# Mutating a nanobody against a YCII-related domain-containing protein

The target was a YCII-related domain-containing protein from Pseudomonadota.

Target sequence: MKHYLLEGKHLVPFAELQNLLPEHHAYLQAGYDSGHFLFSGPQAPPDGGILVARAKNREELDALLASEPFVREGKMVFTRVTEFDAAQFQPSLSSWFSGLAE

Starting nanobody sequence: DVQLVESGGGLVQPGGSLRLSCAASGDFPRILASGWYRQAPGKQRELVATINARGITNYADSVKGRFTISRDNAKNTVYLQMNSLRPEDTAVYYCNALIRLRNGNAEDYWGQGTLVTVSS

Folding the sequences together gives this model.
């Protein structure tokens, strides 16, 4: 599994995202449930968001990101994708960084 | 190294039409999204329209049904067709492009702006 730090940028004001928030939250929850996502949240200022994810490779990651509701509706793009090694982290995160068994 | 150049602004009567163009030049693999923004004197810059790499568009409520954003990928050019113009549309119009660079990161680029004046 490879680890990615992702930065997204909104293309529209937040008010135009509000109708998609339930789908956006459901999308994130599905990613948490599958083990692909560790955490996410809005940037400060909230012009976009941060997501930490894992995937087998960049192709799998891109497929996951394309189904995100803001991306799907043309209201957000991911502007940075940084692959990284998790060399140090809180012990409670060890199972997520050490791997998805399958 | 990347440059955006707007054209097509000018003076027009209410009810008239204009077409703005924004050409991107430079060495880059692709444009992820393009947009048009406008700023009237004494007001904040506001979104007018966006188009992403898949051709999905978004419009401000104030321009829906009157303005159309489109692109020509071969020329790296985005257009804003503005119909049924109103005095309230008077502003400097800026094009924006979110451009994927060769290092894999994307950055915003802005044009210098083109003035649109709608006045009888």
């Amino acid at each position: 599994m490879k680890h990615y730090l992702l930065e997204g940028k909104h293309l529209v004001p937040f008010a135009e995202l509000q109708n998609l928030l339930p789908e956006h939250h459901a999308y994130l929850q599905a990613g948490y449930d599958s083990g692909h996502f560790l955490f996410s949240g809005p940037q400060a200022p909230p012009d976009g968001g941060i997501l930490v994810a894992r995937a087998k490779n960049r192709e799998e990651l891109d497929a996951l990101l394309a189904s995100e509701p803001f991306v799907r509706e043309g209201k957000m793009v991911f502007t940075r994708v940084t692959e990284f090694d998790a060399a140090q982290f809180q012990p409670s995160l060890s199972s997520w960084f050490s791997g998805l068994a399958e | 190294d990347v440059q955006l150049v707007e054209s097509g602004g000018g003076l027009v009567q209410p009810g008239g039409s204009l077409r703005l163009s924004c050409a991107a030049s430079g060495d880059f693999p692709r444009i992820l999204a393009s947009g048009w923004y406008r700023q009237a004197p004494g007001k904040q810059r506001e979104l007018v329209a966006t188009i992403n790499a898949r051709g999905i568009t978004n419009y401000a409520d104030s321009v829906k049904g009157r303005f159309t954003i489109s692109r020509d990928n071969a020329k790296n050019t985005v257009y804003l067709q503005m119909n049924s113009l109103r005095p309230e549309d008077t502003a400097v119009y800026y094009c924006n492009a979110l451009i994927r660079l060769r290092n894999g990161n994307a950055e915003d680029y802005w044009g210098q702006g083109t003035l649109v004046t709608v006045s009888s």

All structures and binding changes described here were computed, and none was checked by experiment.

## Round 1

The nanobody first received Ala33→Val/Arg54→Gly. Ala33, in CDR1, lay against target Leu11, while Arg54, in CDR2, hydrogen-bonded to the backbone of target Val71 and Arg72. Computed binding went down, and the starting design remained the parent sequence. The mutant could not be placed reliably on the target, so crowding by valine and loss of the arginine's bonds were both possible causes.

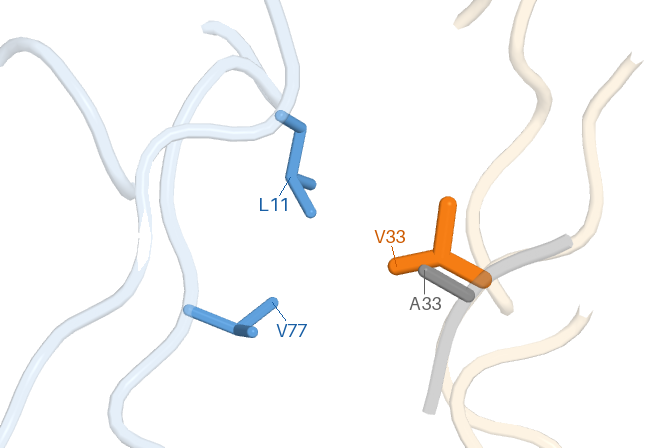
Ala33→Val beside target Leu11 and Val77, with the old side chain gray, the new one orange and target residues blue. Dashes in these pictures mark polar contacts in a single prediction; the text follows the consensus of the predictions, so the two can differ.

## Round 2

Thr50→Gln/Ala106→Tyr enlarged two interface residues. Thr50, in CDR2, touched target Leu11, and Ala106, in CDR3, rested on target Thr79, their backbones joined by a hydrogen bond. The pair was predicted to be severely damaging and was discarded. No dependable binding geometry emerged; one or both side chains may have been too large for their surroundings.

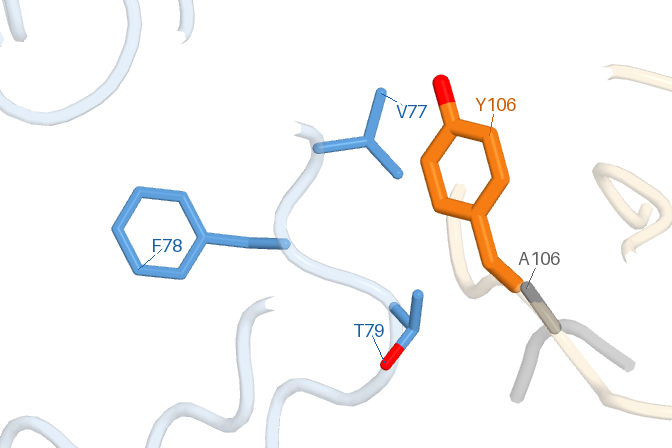
Ala106→Tyr with target Val77, Phe78 and Thr79.

## Round 3

In CDR3, Arg100→Glu/Ala106→Ser replaced an arginine bonded to the backbone of target Phe78 and the alanine on target Thr79. The mutations were predicted to be tolerated, without a gain, and were not kept. Glu100 made no stable contact, whereas Ser106 preserved the alanine's interactions and added a hydrogen bond to the Thr79 backbone. Loss and gain may have cancelled.

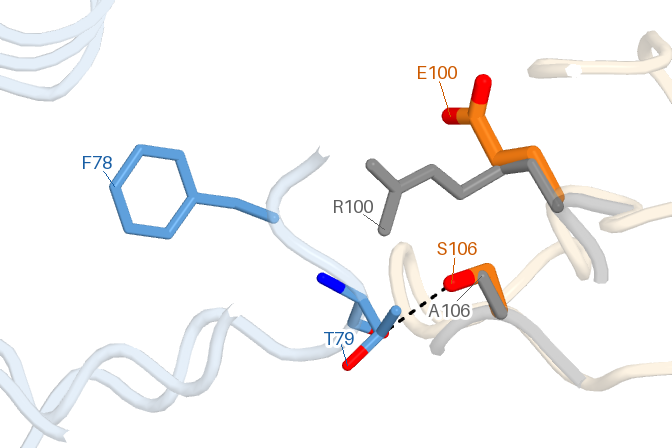
Arg100→Glu/Ala106→Ser near target Phe78 and Thr79.

## Round 4

Leu32→Trp/Ala33→Tyr/Tyr59→Phe altered CDR1 and CDR2. Leu32 grazed target Val77 and Phe78, Ala33 met target Leu11, and Tyr59 had no lasting contact. Predicted binding was much weaker, so the parent sequence stood. The model gave no trustworthy complex, but two adjacent large rings in CDR1 plausibly obstructed the approach to the target.

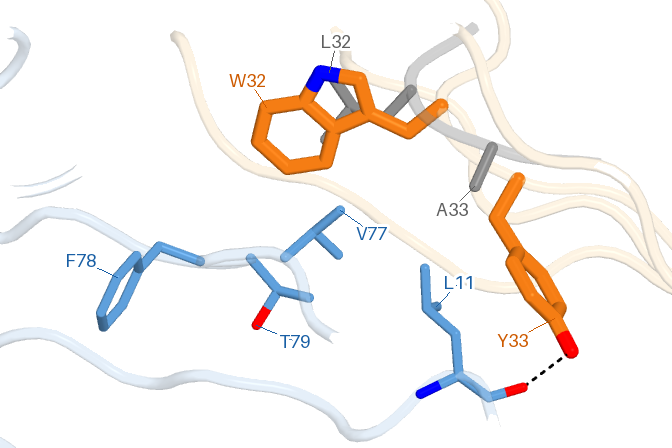
Leu32→Trp/Ala33→Tyr with target Leu11, Val77, Phe78 and Thr79.

## Round 5

Arg100→Gln/Asn105→Asp changed the CDR3 residues that bonded to the backbone of target Phe78 and leaned on target Arg80, respectively. Computed binding went up, and this mutant became the parent sequence.

Asp105 formed a salt bridge with Arg80, and Gln100 hydrogen-bonded to the backbone of target Thr79. Nanobody Leu32 gained packing on Thr79, and framework Leu47 on target Pro13, although Leu98 lost its packing on Thr79 and Ala106 its backbone bond. A less positive loop presenting a carboxylate to an arginine was a likely benefit, but neither mutation was tested alone.

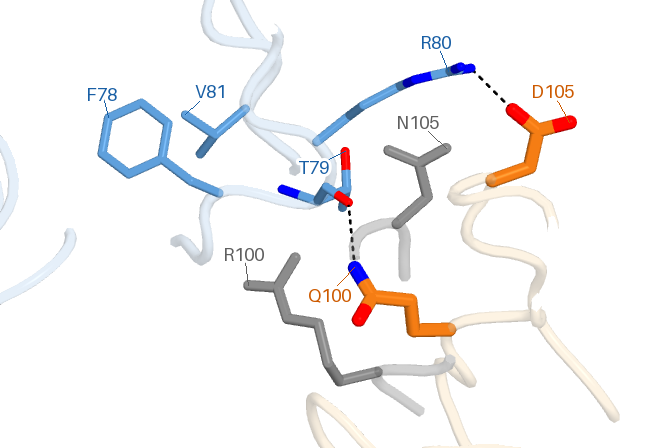
Arg100→Gln/Asn105→Asp alongside target Phe78, Thr79, Arg80 and Val81.

## Round 6

Asp105→Asn/Ala106→Leu reverted the partner of target Arg80 and lengthened the side chain on target Thr79. Computed binding fell steeply, and neither mutation was retained. The complex was too uncertain to interpret. Neutral asparagine could not form the salt bridge, but the starting design had accommodated it, which suggested that leucine's bulk also contributed.

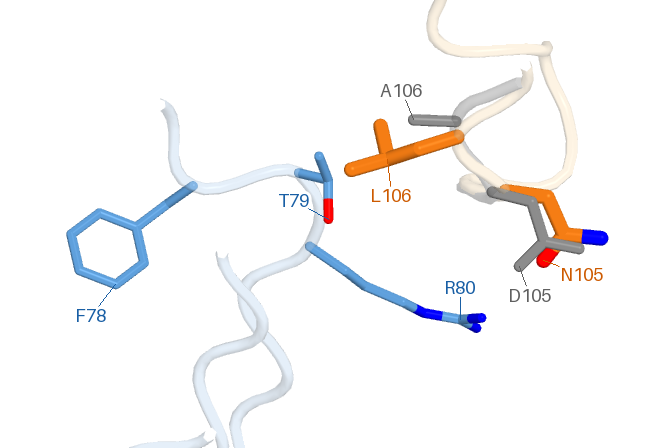
Asp105→Asn/Ala106→Leu superimposed on the parent's pose, near target Phe78, Thr79 and Arg80.

## Round 7

Leu32→Phe/Ile56→Phe/Asp105→Gly involved all three CDRs. Leu32 contacted target Thr79, Ile56 covered target Gly74, and Asp105 paired with target Arg80. The combination was predicted to be highly damaging and was dropped. No reliable pose was found. Glycine removed the carboxylate and may have loosened CDR3, so neither phenylalanine could be judged separately.

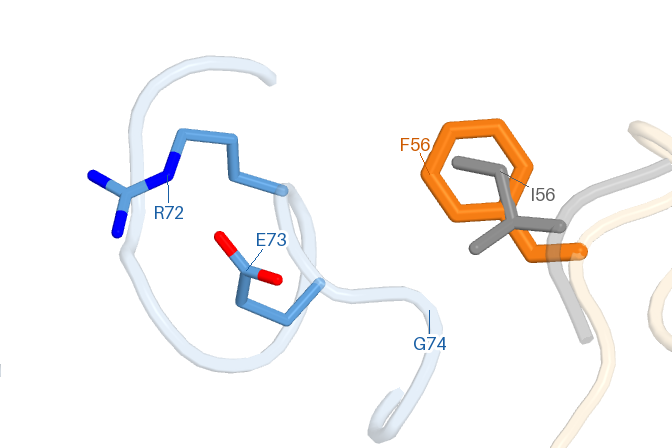
Ile56→Phe next to target Arg72, Glu73 and Gly74.

## Round 8

Leu32→Pro/Gln100→Glu replaced two neighbors of target Thr79, one packed against it and one bonded to its backbone. Predicted binding was essentially unchanged, and the parent sequence stayed. Pro32 only brushed target Val77, and Glu100 had no steady partner. Compensation may have come from elsewhere in the nanobody: Asn58 gained a hydrogen bond to target Lys75, while Leu98 and Asp105 gained packing on target Val77 and Arg80, respectively.

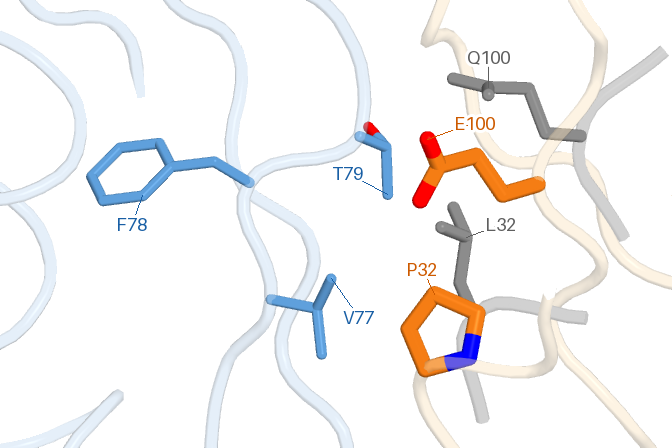
Leu32→Pro/Gln100→Glu with target Val77, Phe78 and Thr79.

## Round 9

Arg54→Lys/Thr57→Ala/Arg102→Tyr changed CDR2 and CDR3 residues that had no persistent target contact in the parent sequence. The set was predicted to be advantageous, and all three were carried forward. Lys54 just reached target Ala66, the other two still lacked stable contacts, and nanobody Leu47 lost its packing on target Pro13. These contacts did not explain the gain.

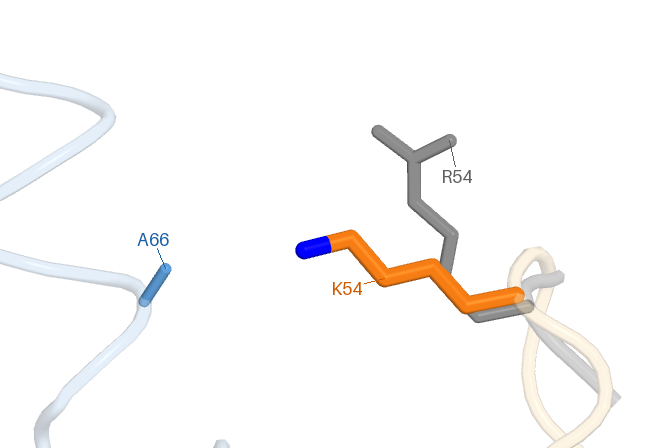
Arg54→Lys and target Ala66.

## Round 10

Leu32→Arg/Gly104→Arg added two positive charges. Leu32 had rested on target Thr79, and the backbone of Gly104, in CDR3, had hydrogen-bonded to target Arg80. Predicted binding was weaker, and the mutant was set aside. Arg32 lay against target Val77 and bonded to the backbone of target Phe78, and nanobody Asp105 and Ala106 gained contacts, but Arg104 held none. Losing the glycine's bond and adding charge near Arg80 may have outweighed the gains.

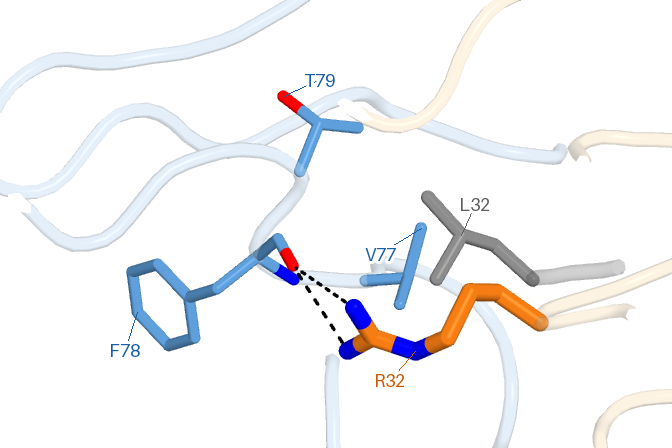
Leu32→Arg beside target Val77, Phe78 and Thr79.

## Round 11

Gln100→Ser/Asn103→Glu/Ala106→Tyr reworked CDR3, where Gln100 bonded to the backbone of target Thr79, Ala106 packed against that residue, and Asn103 skimmed target Arg80. Computed binding went down, leaving the parent sequence in place. Tyr106 reached target Lys9 as well as Thr79, but Ser100 and Glu103 engaged nothing consistently. The ring's wider contact apparently did not repay the combined cost, and the added acid found no salt bridge.

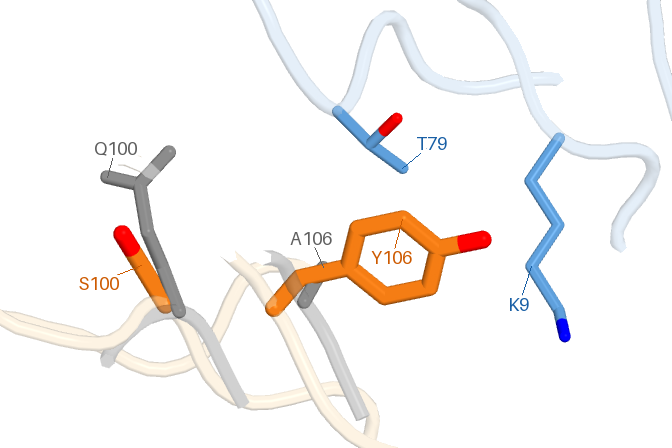
Gln100→Ser/Ala106→Tyr with target Lys9 and Thr79.

## Round 12

Next came Thr50→Leu/Asn58→Trp/Leu98→Met. Thr50 touched target Leu11, and Leu98, in CDR3, touched target Lys9. Asn58, in CDR2, hydrogen-bonded to the backbone of target Glu73 and Gly74 while lying against Lys75. Predicted binding was far weaker, and the mutations were rejected. No credible arrangement was obtained. Tryptophan probably could not reproduce the small amide's bonds, although the other mutations might have shared the blame.

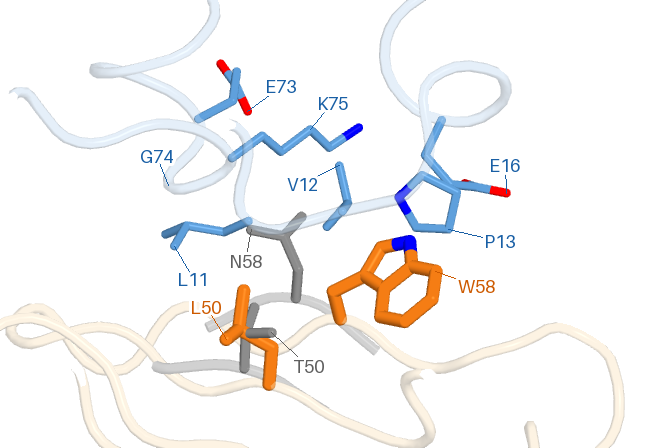
Thr50→Leu/Asn58→Trp among target residues including Leu11, Val12, Glu73, Gly74 and Lys75.

## Round 13

Ile56→Arg/Gly104→Ser replaced the CDR2 side chain over target Gly74 and the glycine bonded to target Arg80. This pair was predicted to be damaging and was not adopted. Arg56 kept the Gly74 contact and added packing and a salt bridge with target Glu73, while Ser104 lost the Arg80 bond and merely grazed target Thr79. A new ion pair was seemingly worth less than the loop geometry that glycine allowed.

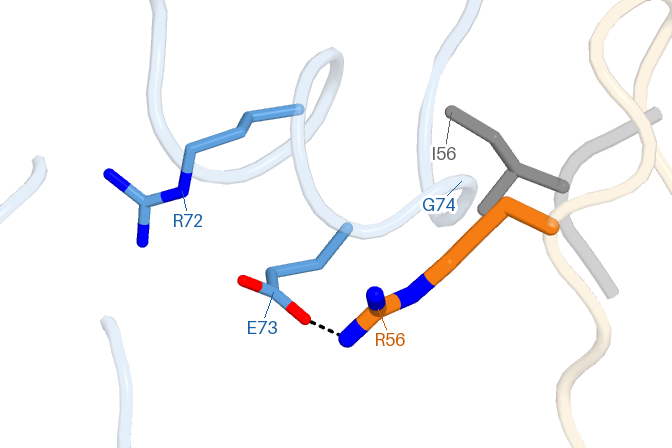
Ile56→Arg near target Arg72, Glu73 and Gly74.

## Round 14

Asn58→Ser/Asp105→Asn shortened the residue bonded to the backbone of target Glu73 and Gly74 and neutralized the partner of target Arg80. Computed binding dropped sharply, and the parent sequence was retained. The nanobody's position became uncertain. Though chemically conservative, the mutations probably weakened two polar anchors at once.

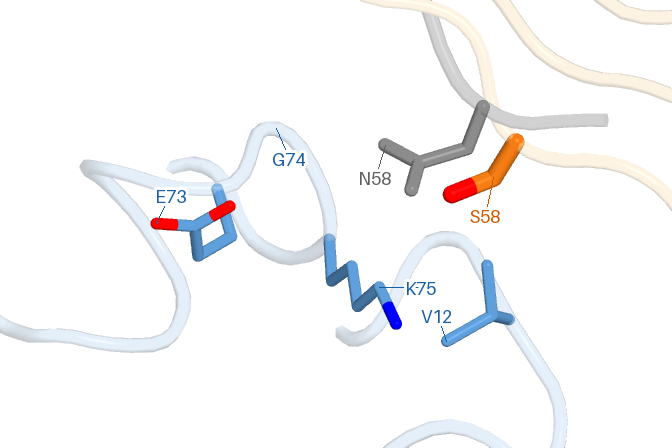
Asn58→Ser with target Val12, Glu73, Gly74 and Lys75.

## Round 15

Leu32→Phe/Asn52→Thr changed the CDR1 leucine on target Thr79 and a CDR2 asparagine in faint contact with target Leu11, Val71 and Gly74. Predicted binding was stronger, and both mutations entered the parent sequence. Phe32 maintained the Thr79 contact, and Thr52 settled against Gly74. The ring may have offered a broader surface, and compact threonine a closer fit to the target loop, but their contributions were not separated.

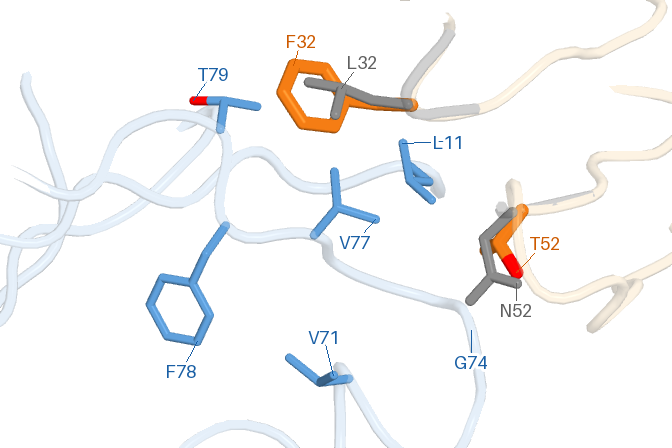
Leu32→Phe/Asn52→Thr among target residues including Leu11, Val71, Gly74 and Thr79.

## Round 16

Phe32→Trp/Leu98→Val enlarged the ring on target Thr79 and shortened the side chain on target Lys9. A large fall in computed binding ruled the pair out. Both contacts survived, however, with Trp32 also reaching target Val77 and Val98 reaching target Leu11. The contacts therefore did not account for the loss; touching more residues need not mean fitting better.

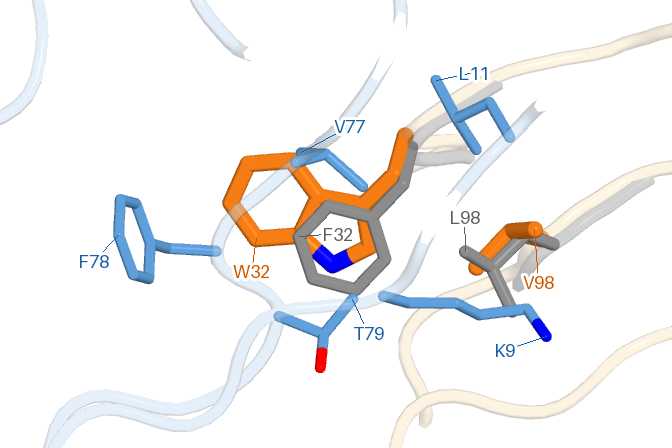
Phe32→Trp/Leu98→Val with target Lys9, Leu11, Val77, Phe78 and Thr79.

## Round 17

Phe32→Arg/Leu98→Asp put charges at the same two positions, which packed against target Thr79 and Lys9. The change was predicted to be strongly damaging and was abandoned. No well-defined complex resulted. Although aspartate can pair with lysine, stripping water from a carboxylate at a site suited to leucine was probably costly, and Arg32 may have added to the penalty.

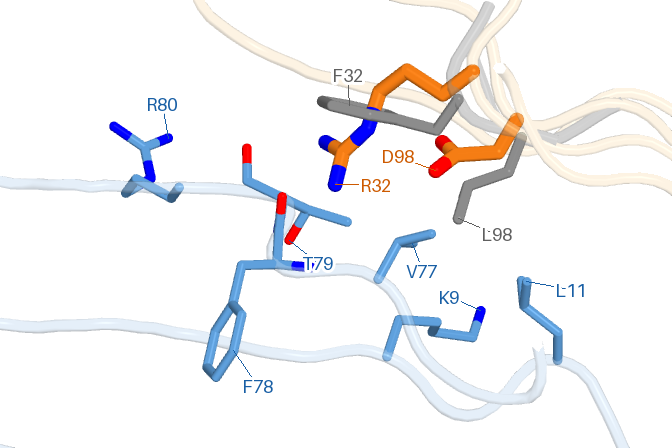
Phe32→Arg/Leu98→Asp overlaid on the parent's pose, with target residues including Lys9, Leu11 and Thr79.

## Round 18

Phe32→Trp/Gly104→Arg altered the ring on target Thr79 and the glycine bonded to target Arg80. Predicted binding weakened, so the parent sequence stood. Trp32 added contact with target Val77. Arg104 hydrogen-bonded to target Thr82 but pressed against the similarly charged Arg80. Elsewhere, nanobody Leu47 regained target Pro13, while Asp108 lost its salt bridge with target Lys9. Poorer electrostatics offered one plausible explanation.

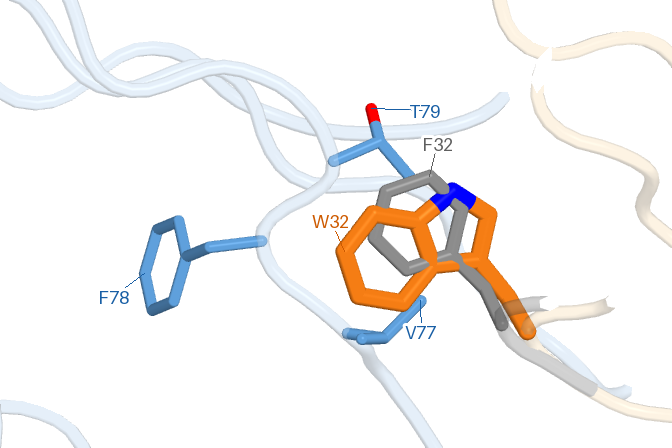
Phe32→Trp beside target Val77, Phe78 and Thr79.

## Round 19

Ala33→Val/Gly104→Ala modestly enlarged the residues that touched target Leu11 and bonded to target Arg80. Computed binding went down greatly, and neither mutation was kept. Val33 still met Leu11, but Ala104 lost the hydrogen bond and only brushed target Thr79 and Arg80, while framework Leu47 lost its packing on target Val12. Even a little added bulk may have shifted how the nanobody sat.

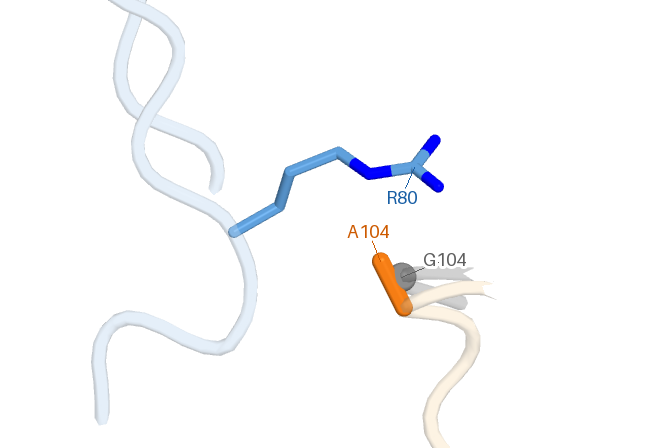
Gly104→Ala and target Arg80.

## The final design and what the predictions favor

The best design came from round 15, with far stronger predicted binding than the start. It carried Leu32→Phe/Asn52→Thr/Arg54→Lys/Thr57→Ala/Arg100→Gln/Arg102→Tyr/Asn105→Asp, and its interface was modelled with confidence.

Final sequence: DVQLVESGGGLVQPGGSLRLSCAASGDFPRIFASGWYRQAPGKQRELVATITAKGIANYADSVKGRFTISRDNAKNTVYLQMNSLRPEDTAVYYCNALIQLYNGDAEDYWGQGTLVTVSS

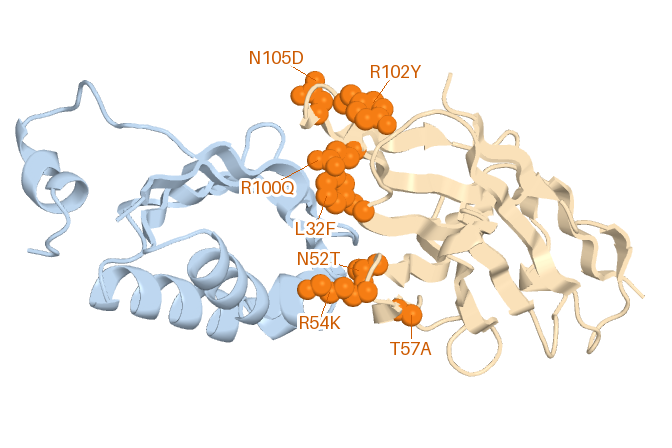
The final complex, with the target pale blue, the nanobody pale orange and side chains that differ from the start as orange spheres.

The predictions favor acidic side chains at nanobody positions 105 and 108, opposite target Arg80 and Lys9. They also favor asparagine at 58, bonded to the backbone of target Glu73 and Gly74, and glycine at 104, whose backbone bonded to Arg80. Every mutant lacking Asn58 or Gly104, or giving up Asp105, fared worse, although each carried other mutations too.

Around these anchors, the preference is for closely fitted packing: Phe32 and Ala106 on target Thr79, Ala33 on target Leu11, Leu47 on target Val12, Thr52 and Ile56 on target Gly74, and Leu98 on target Lys9. Positions 33 and 106 appear best kept small, with serine tolerated at 106. As far as combined mutations can show, the predictions advise against tryptophan or arginine at 32, replacing the leucine at 98, and trading the polar anchors for extra contacts elsewhere.